Engineer: The target is a homeodomain-like domain protein from Thermaceae, possibly just one domain of it: MSRRIAPIDWAESAEELEELYRREKHLERRKRLQAMWLVRRGKEAQEAAKKVGIGRKTLSRWLGWYRAGGSKSAEPGWMKANSWN

The starting design is a 92-residue minibinder: SASKSARSLLFDINDLLNFIERVKAENPDDKEESAKLSKLKSKTKSLKSKVEAVIDSDDEKLFDALDDEASKDFEKFISILEKLKKKKKAKQ

How does it sit?

Analyst: Every structure and binding change here is computed, and none is confirmed by measurement. The binder docks through helices 1 and 3. On helix 1, F11 lies against the target's H26, E28, R29 and R32, while D12 and D15 form salt bridges to target arginines. F19, R22 and E26 reach the target's C-terminal stretch. On helix 3, D67 and D68 pair with the target's R61 and K57, S71 hydrogen-bonds to R61, and F74 rests on R61 and W65. This design is our first reference.

Engineer: Quick check on F11Q: predicted gain, loss, or wash?

Analyst: Loss. The helix 1 phenylalanine covers the target's H26, E28, R29 and R32, and with glutamine no reliable pose emerges. A flat ring probably suits the nonpolar stems of those side chains better than a flexible amide does.

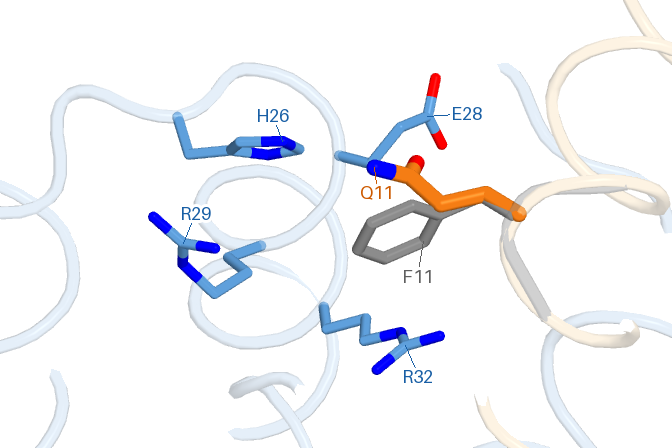
F11Q laid onto the reference pose, with the old side chain gray, the new one orange and target residues H26, E28, R29 and R32 blue. Only one of the repeated predictions is pictured each time, with dashes for its possible hydrogen bonds; the text follows the consensus of the predictions, so the two can differ.

Engineer: What is the predicted impact of D64E on binding strength?

Analyst: Essentially none. On helix 3, D64 only grazes the target's K57, and the longer glutamate reaches it to form a salt bridge. An exposed pair may gain little over contact with water. We keep D64.

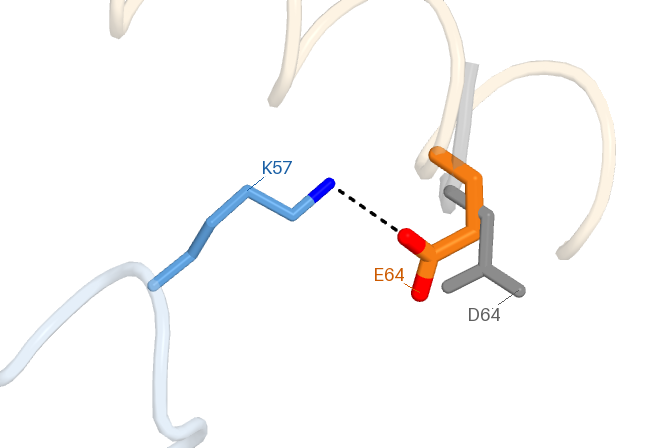
D64E beside the target's K57.

Engineer: Would F11D be expected to bind better or worse than the reference?

Analyst: Worse, again without a dependable pose. Although the target's R29 and R32 are nearby, a negative charge does not replace the ring. Both polar substitutions suggest that this patch needs covering, so F11 stays.

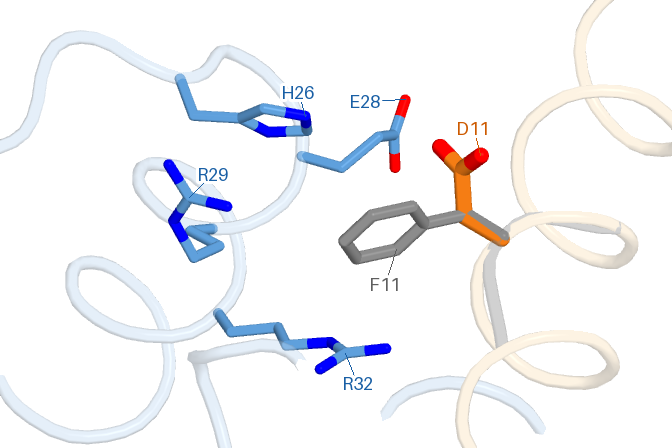
F11D laid onto the reference pose, near the target's H26, E28, R29 and R32.

Engineer: Is E26D a predicted gain, loss, or wash?

Analyst: A wash. E26, on helix 1, leans on the target's W84, while the shorter aspartate makes no lasting contact. That interaction appears dispensable, and the reference is unchanged.

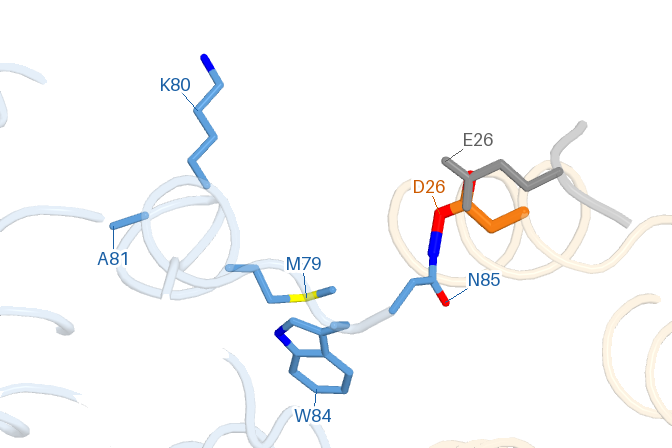
E26D with the target's M79, K80, A81, W84 and N85.

Engineer: How does I78Y affect modelled binding strength?

Analyst: It increases. On helix 3, I78 only brushes the target's G64 and A68. Tyrosine settles against G64 and W65 and hydrogen-bonds to the backbone of R61 and W65. Glycine has no side chain, which probably leaves room for a ring to lie close and bring its hydroxyl to the main chain. I78Y joins the reference.

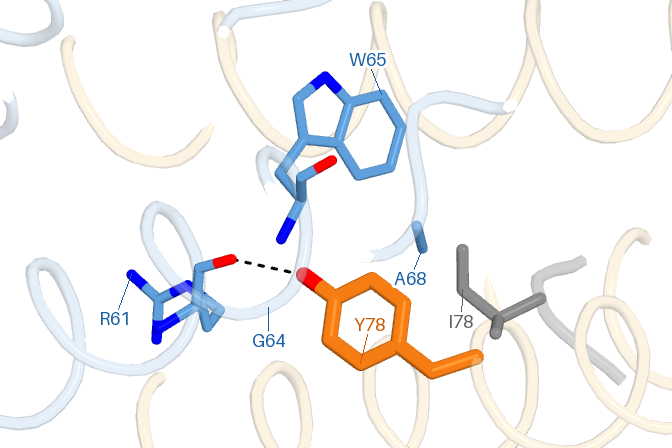
I78Y against the target's R61, G64, W65 and A68.

Engineer: Should D68R bind better or worse than this reference?

Analyst: Worse, by the prediction. Helix 3 loses its salt bridge to the target's K57, and the arginine finds no stable partner. The pose shifts, and the binder's S71 loses its hydrogen bond to the target's R61. Repulsion from this basic patch is a likely cause. D68 stays.

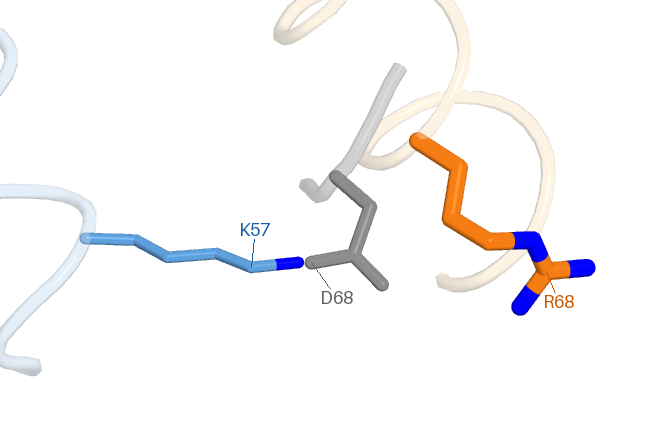
D68R beside the target's K57.

Engineer: For the next round, F19A: predicted gain, loss, or wash?

Analyst: Gain. In the current reference, F19 on helix 1 touches only the target's W65. Alanine keeps that contact and adds the target's W84. Removing bulk may let the target's tail come closer. F19A is carried forward.

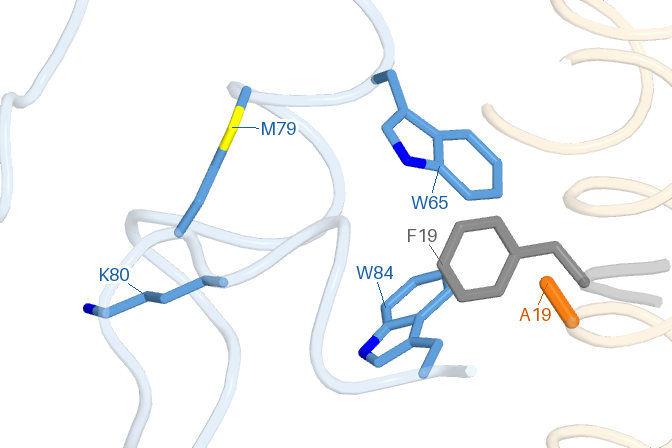
F19A with the target's W65, M79, K80 and W84.

Engineer: What is R22H expected to do to binding strength?

Analyst: It stays about level. R22, on helix 1, now rests on the target's W84. Histidine instead touches M79 and K80 and hydrogen-bonds to the M79 backbone. This looks like an even trade along the target's tail, and we keep R22.

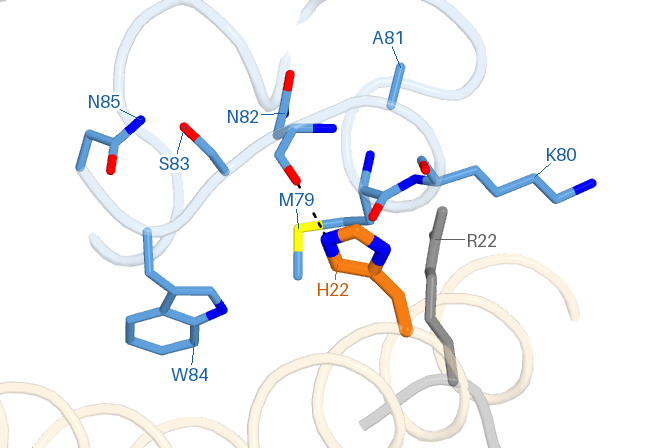
R22H alongside the target's stretch from M79 to N85.

Engineer: Is D15S predicted to bind better or worse than the reference?

Analyst: Better. The helix 1 aspartate pairs with the target's R32 and touches W65. Serine gives up the salt bridge, keeps W65, adds W84 and N85, and hydrogen-bonds to the N85 backbone. The pose shifts too: the binder's S8 gains a backbone hydrogen bond with the target's R32, and the binder's D12 stops packing against the target's W62. A neutral residue may accommodate the target's tail more easily. D15S enters the reference.

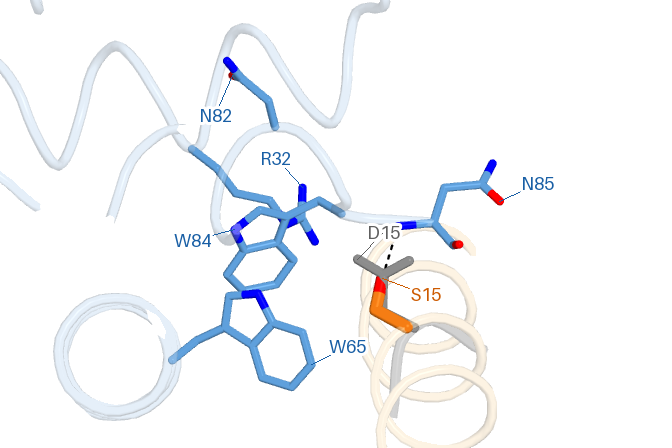
D15S among the target's R32, W65, N82, W84 and N85.

Engineer: Quick check on Y78M: expected gain, loss, or wash?

Analyst: A large loss. Methionine still touches the target's G64 and A68, but loses the packing on W65 and the hydrogen bonds to the backbone of R61 and W65. The binder's L16 picks up W65 without making up the difference. As with isoleucine, a nonpolar side chain alone seems insufficient, though the ring's contribution cannot be separated from the hydroxyl's. Y78 stays.

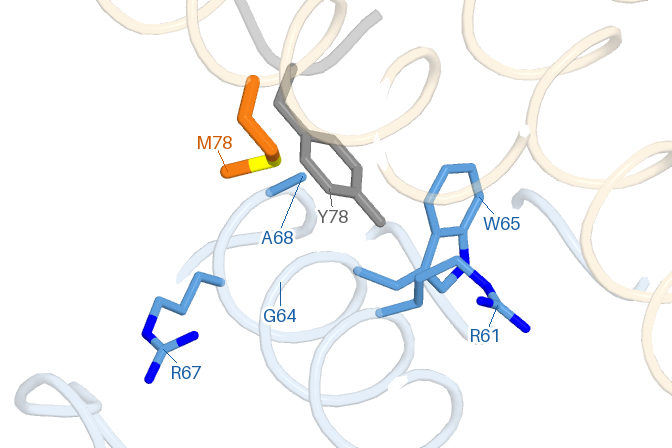
Y78M with the target's R61, G64, W65, R67 and A68.

Engineer: What is the computed impact of D12E on binding strength?

Analyst: It decreases. Both acids at this helix 1 position form salt bridges with the target's R32 and R61 and hydrogen-bond to W62. Only the packing partner changes, from W84 to W62, so the contacts do not clearly explain the drop. The extra methylene may fit less comfortably. We keep D12.

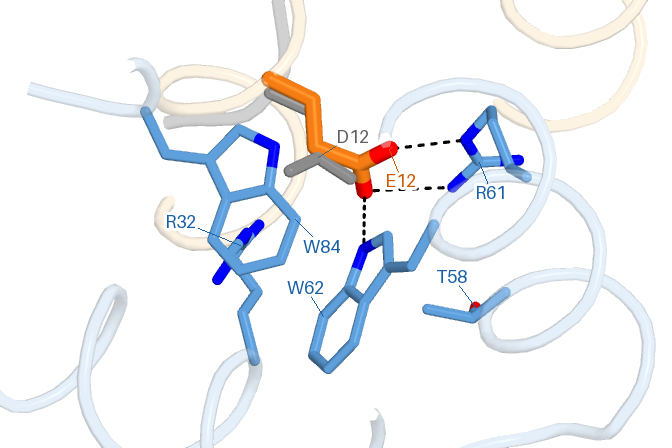
D12E among the target's R32, T58, R61, W62 and W84.

Engineer: Would S15E be expected to bind better or worse than the reference?

Analyst: Far worse. Glutamate restores the salt bridge to the target's R32 and touches W78, but abandons W65, W84 and N85. The pose moves, and the binder's S8 loses its backbone hydrogen bond with R32, while the binder's L16 gains contact with W65. Both acids trail serine here, suggesting that pairing with R32 competes with a more favorable arrangement of the tail. S15 stays.

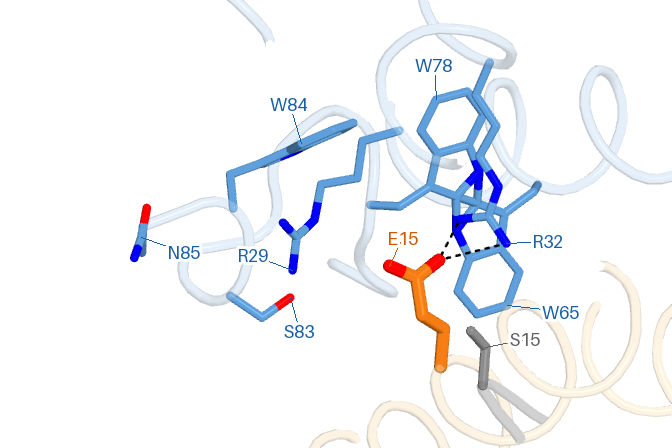
S15E with the target's R29, R32, W65, W78, S83, W84 and N85.

Engineer: And F74H: predicted gain, loss, or wash?

Analyst: Loss. Either ring on helix 3 lies against the target's R61 and W65, so the partners alone do not account for it. The smaller, more polar histidine probably covers them less well. F74 is retained.

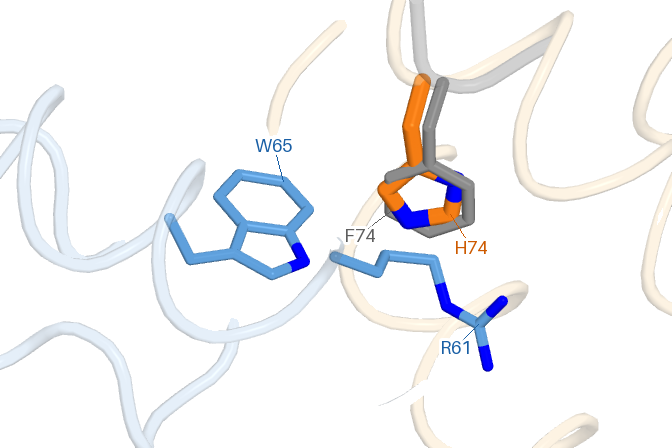
F74H against the target's R61 and W65.

Engineer: How does modelled binding strength respond to D67S?

Analyst: It is about the same. On helix 3, a hydrogen bond to the target's R61 replaces the salt bridge. The charge may be unnecessary because the binder's D12 also pairs with that arginine. The reference keeps D67.

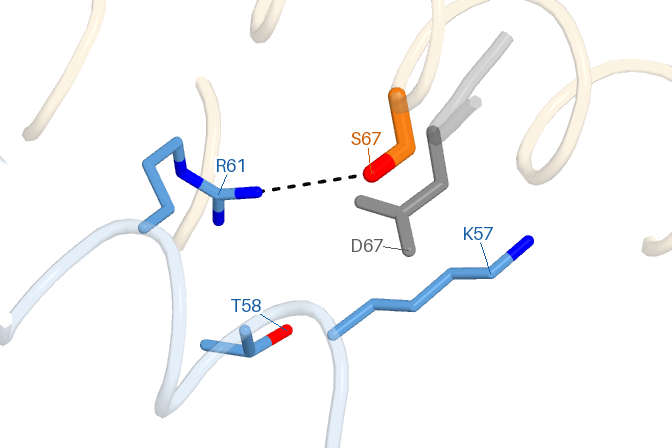
D67S near the target's K57, T58 and R61.

Engineer: Is R22H, on the present reference, predicted to bind better or worse?

Analyst: Neither; about the same. In this pose, neither arginine nor histidine holds a contact with the target, so the position appears peripheral. R22 stays.

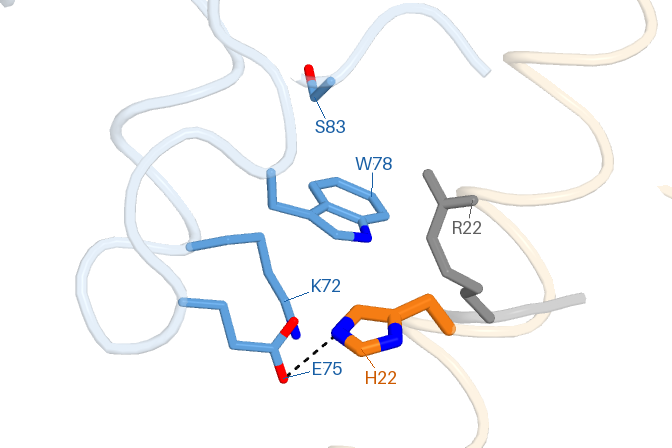
R22H with the target's K72, E75, W78 and S83.

Engineer: Is D12R a computed gain, loss, or wash?

Analyst: A large loss. The aspartate links the target's R32, R61 and W62 and touches W84, whereas the arginine variant has no convincing pose. A long, positive side chain between two arginines probably both repels and crowds them. D12 stays.

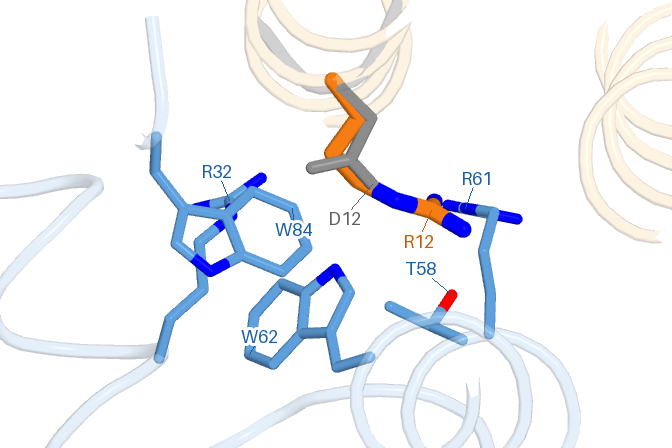
D12R laid onto the reference pose, among the target's R32, T58, R61, W62 and W84.

Engineer: What is the predicted impact of S15M on binding strength?

Analyst: Little changes. Methionine keeps the target's W65 and adds S83, while giving up W84 and N85, including the backbone hydrogen bond. Since a larger residue is tolerated, serine's advantage over the acids probably owes more to neutrality than to size. We keep S15.

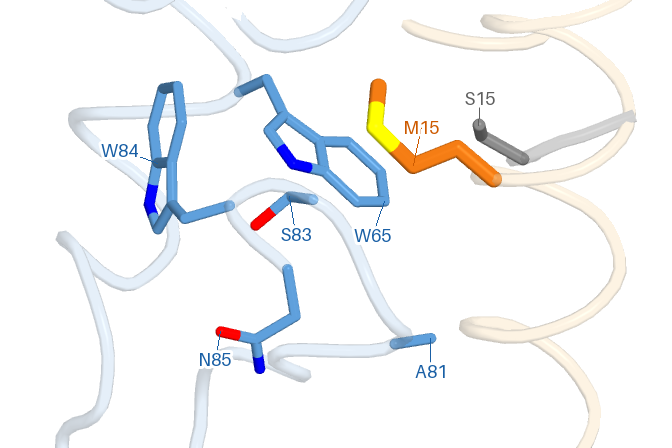
S15M with the target's W65, A81, S83, W84 and N85.

Engineer: Which design comes out best overall?

Analyst: The one carrying I78Y, F19A and D15S. It is predicted to bind far better than the start, with a confidently modelled interface: SASKSARSLLFDINSLLNAIERVKAENPDDKEESAKLSKLKSKTKSLKSKVEAVIDSDDEKLFDALDDEASKDFEKFYSILEKLKKKKKAKQ

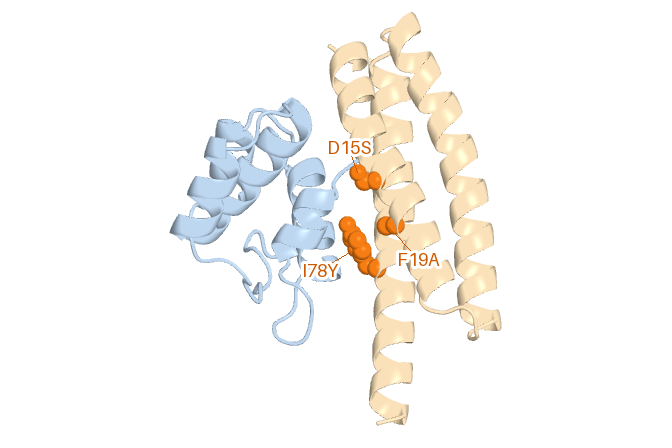
The final complex, with the target pale blue, the binder pale orange and the side chains that differ from the start as orange spheres.

Engineer: So what does this target want from a binder?

Analyst: The predictions favor aromatic rings at three binder positions: F11 over the target's H26, E28, R29 and R32, F74 on R61 and W65, and Y78 across G64, within hydrogen-bonding reach of the target's backbone. They favor a short acid at binder position 12, between the target's R32 and R61, and keeping the binder's D68 opposite K57. Near the target's W65 and tail, they prefer a neutral residue at position 15, either serine or methionine, and alanine over phenylalanine at 19. Binder positions 22, 26, 64 and 67 tolerate the mutations tried.

They argue against polar replacements for the rings at 11 and 74, aliphatic residues at 78, a longer acid at 12, arginine at 12 or 68, and either acid at 15, even though it makes a salt bridge.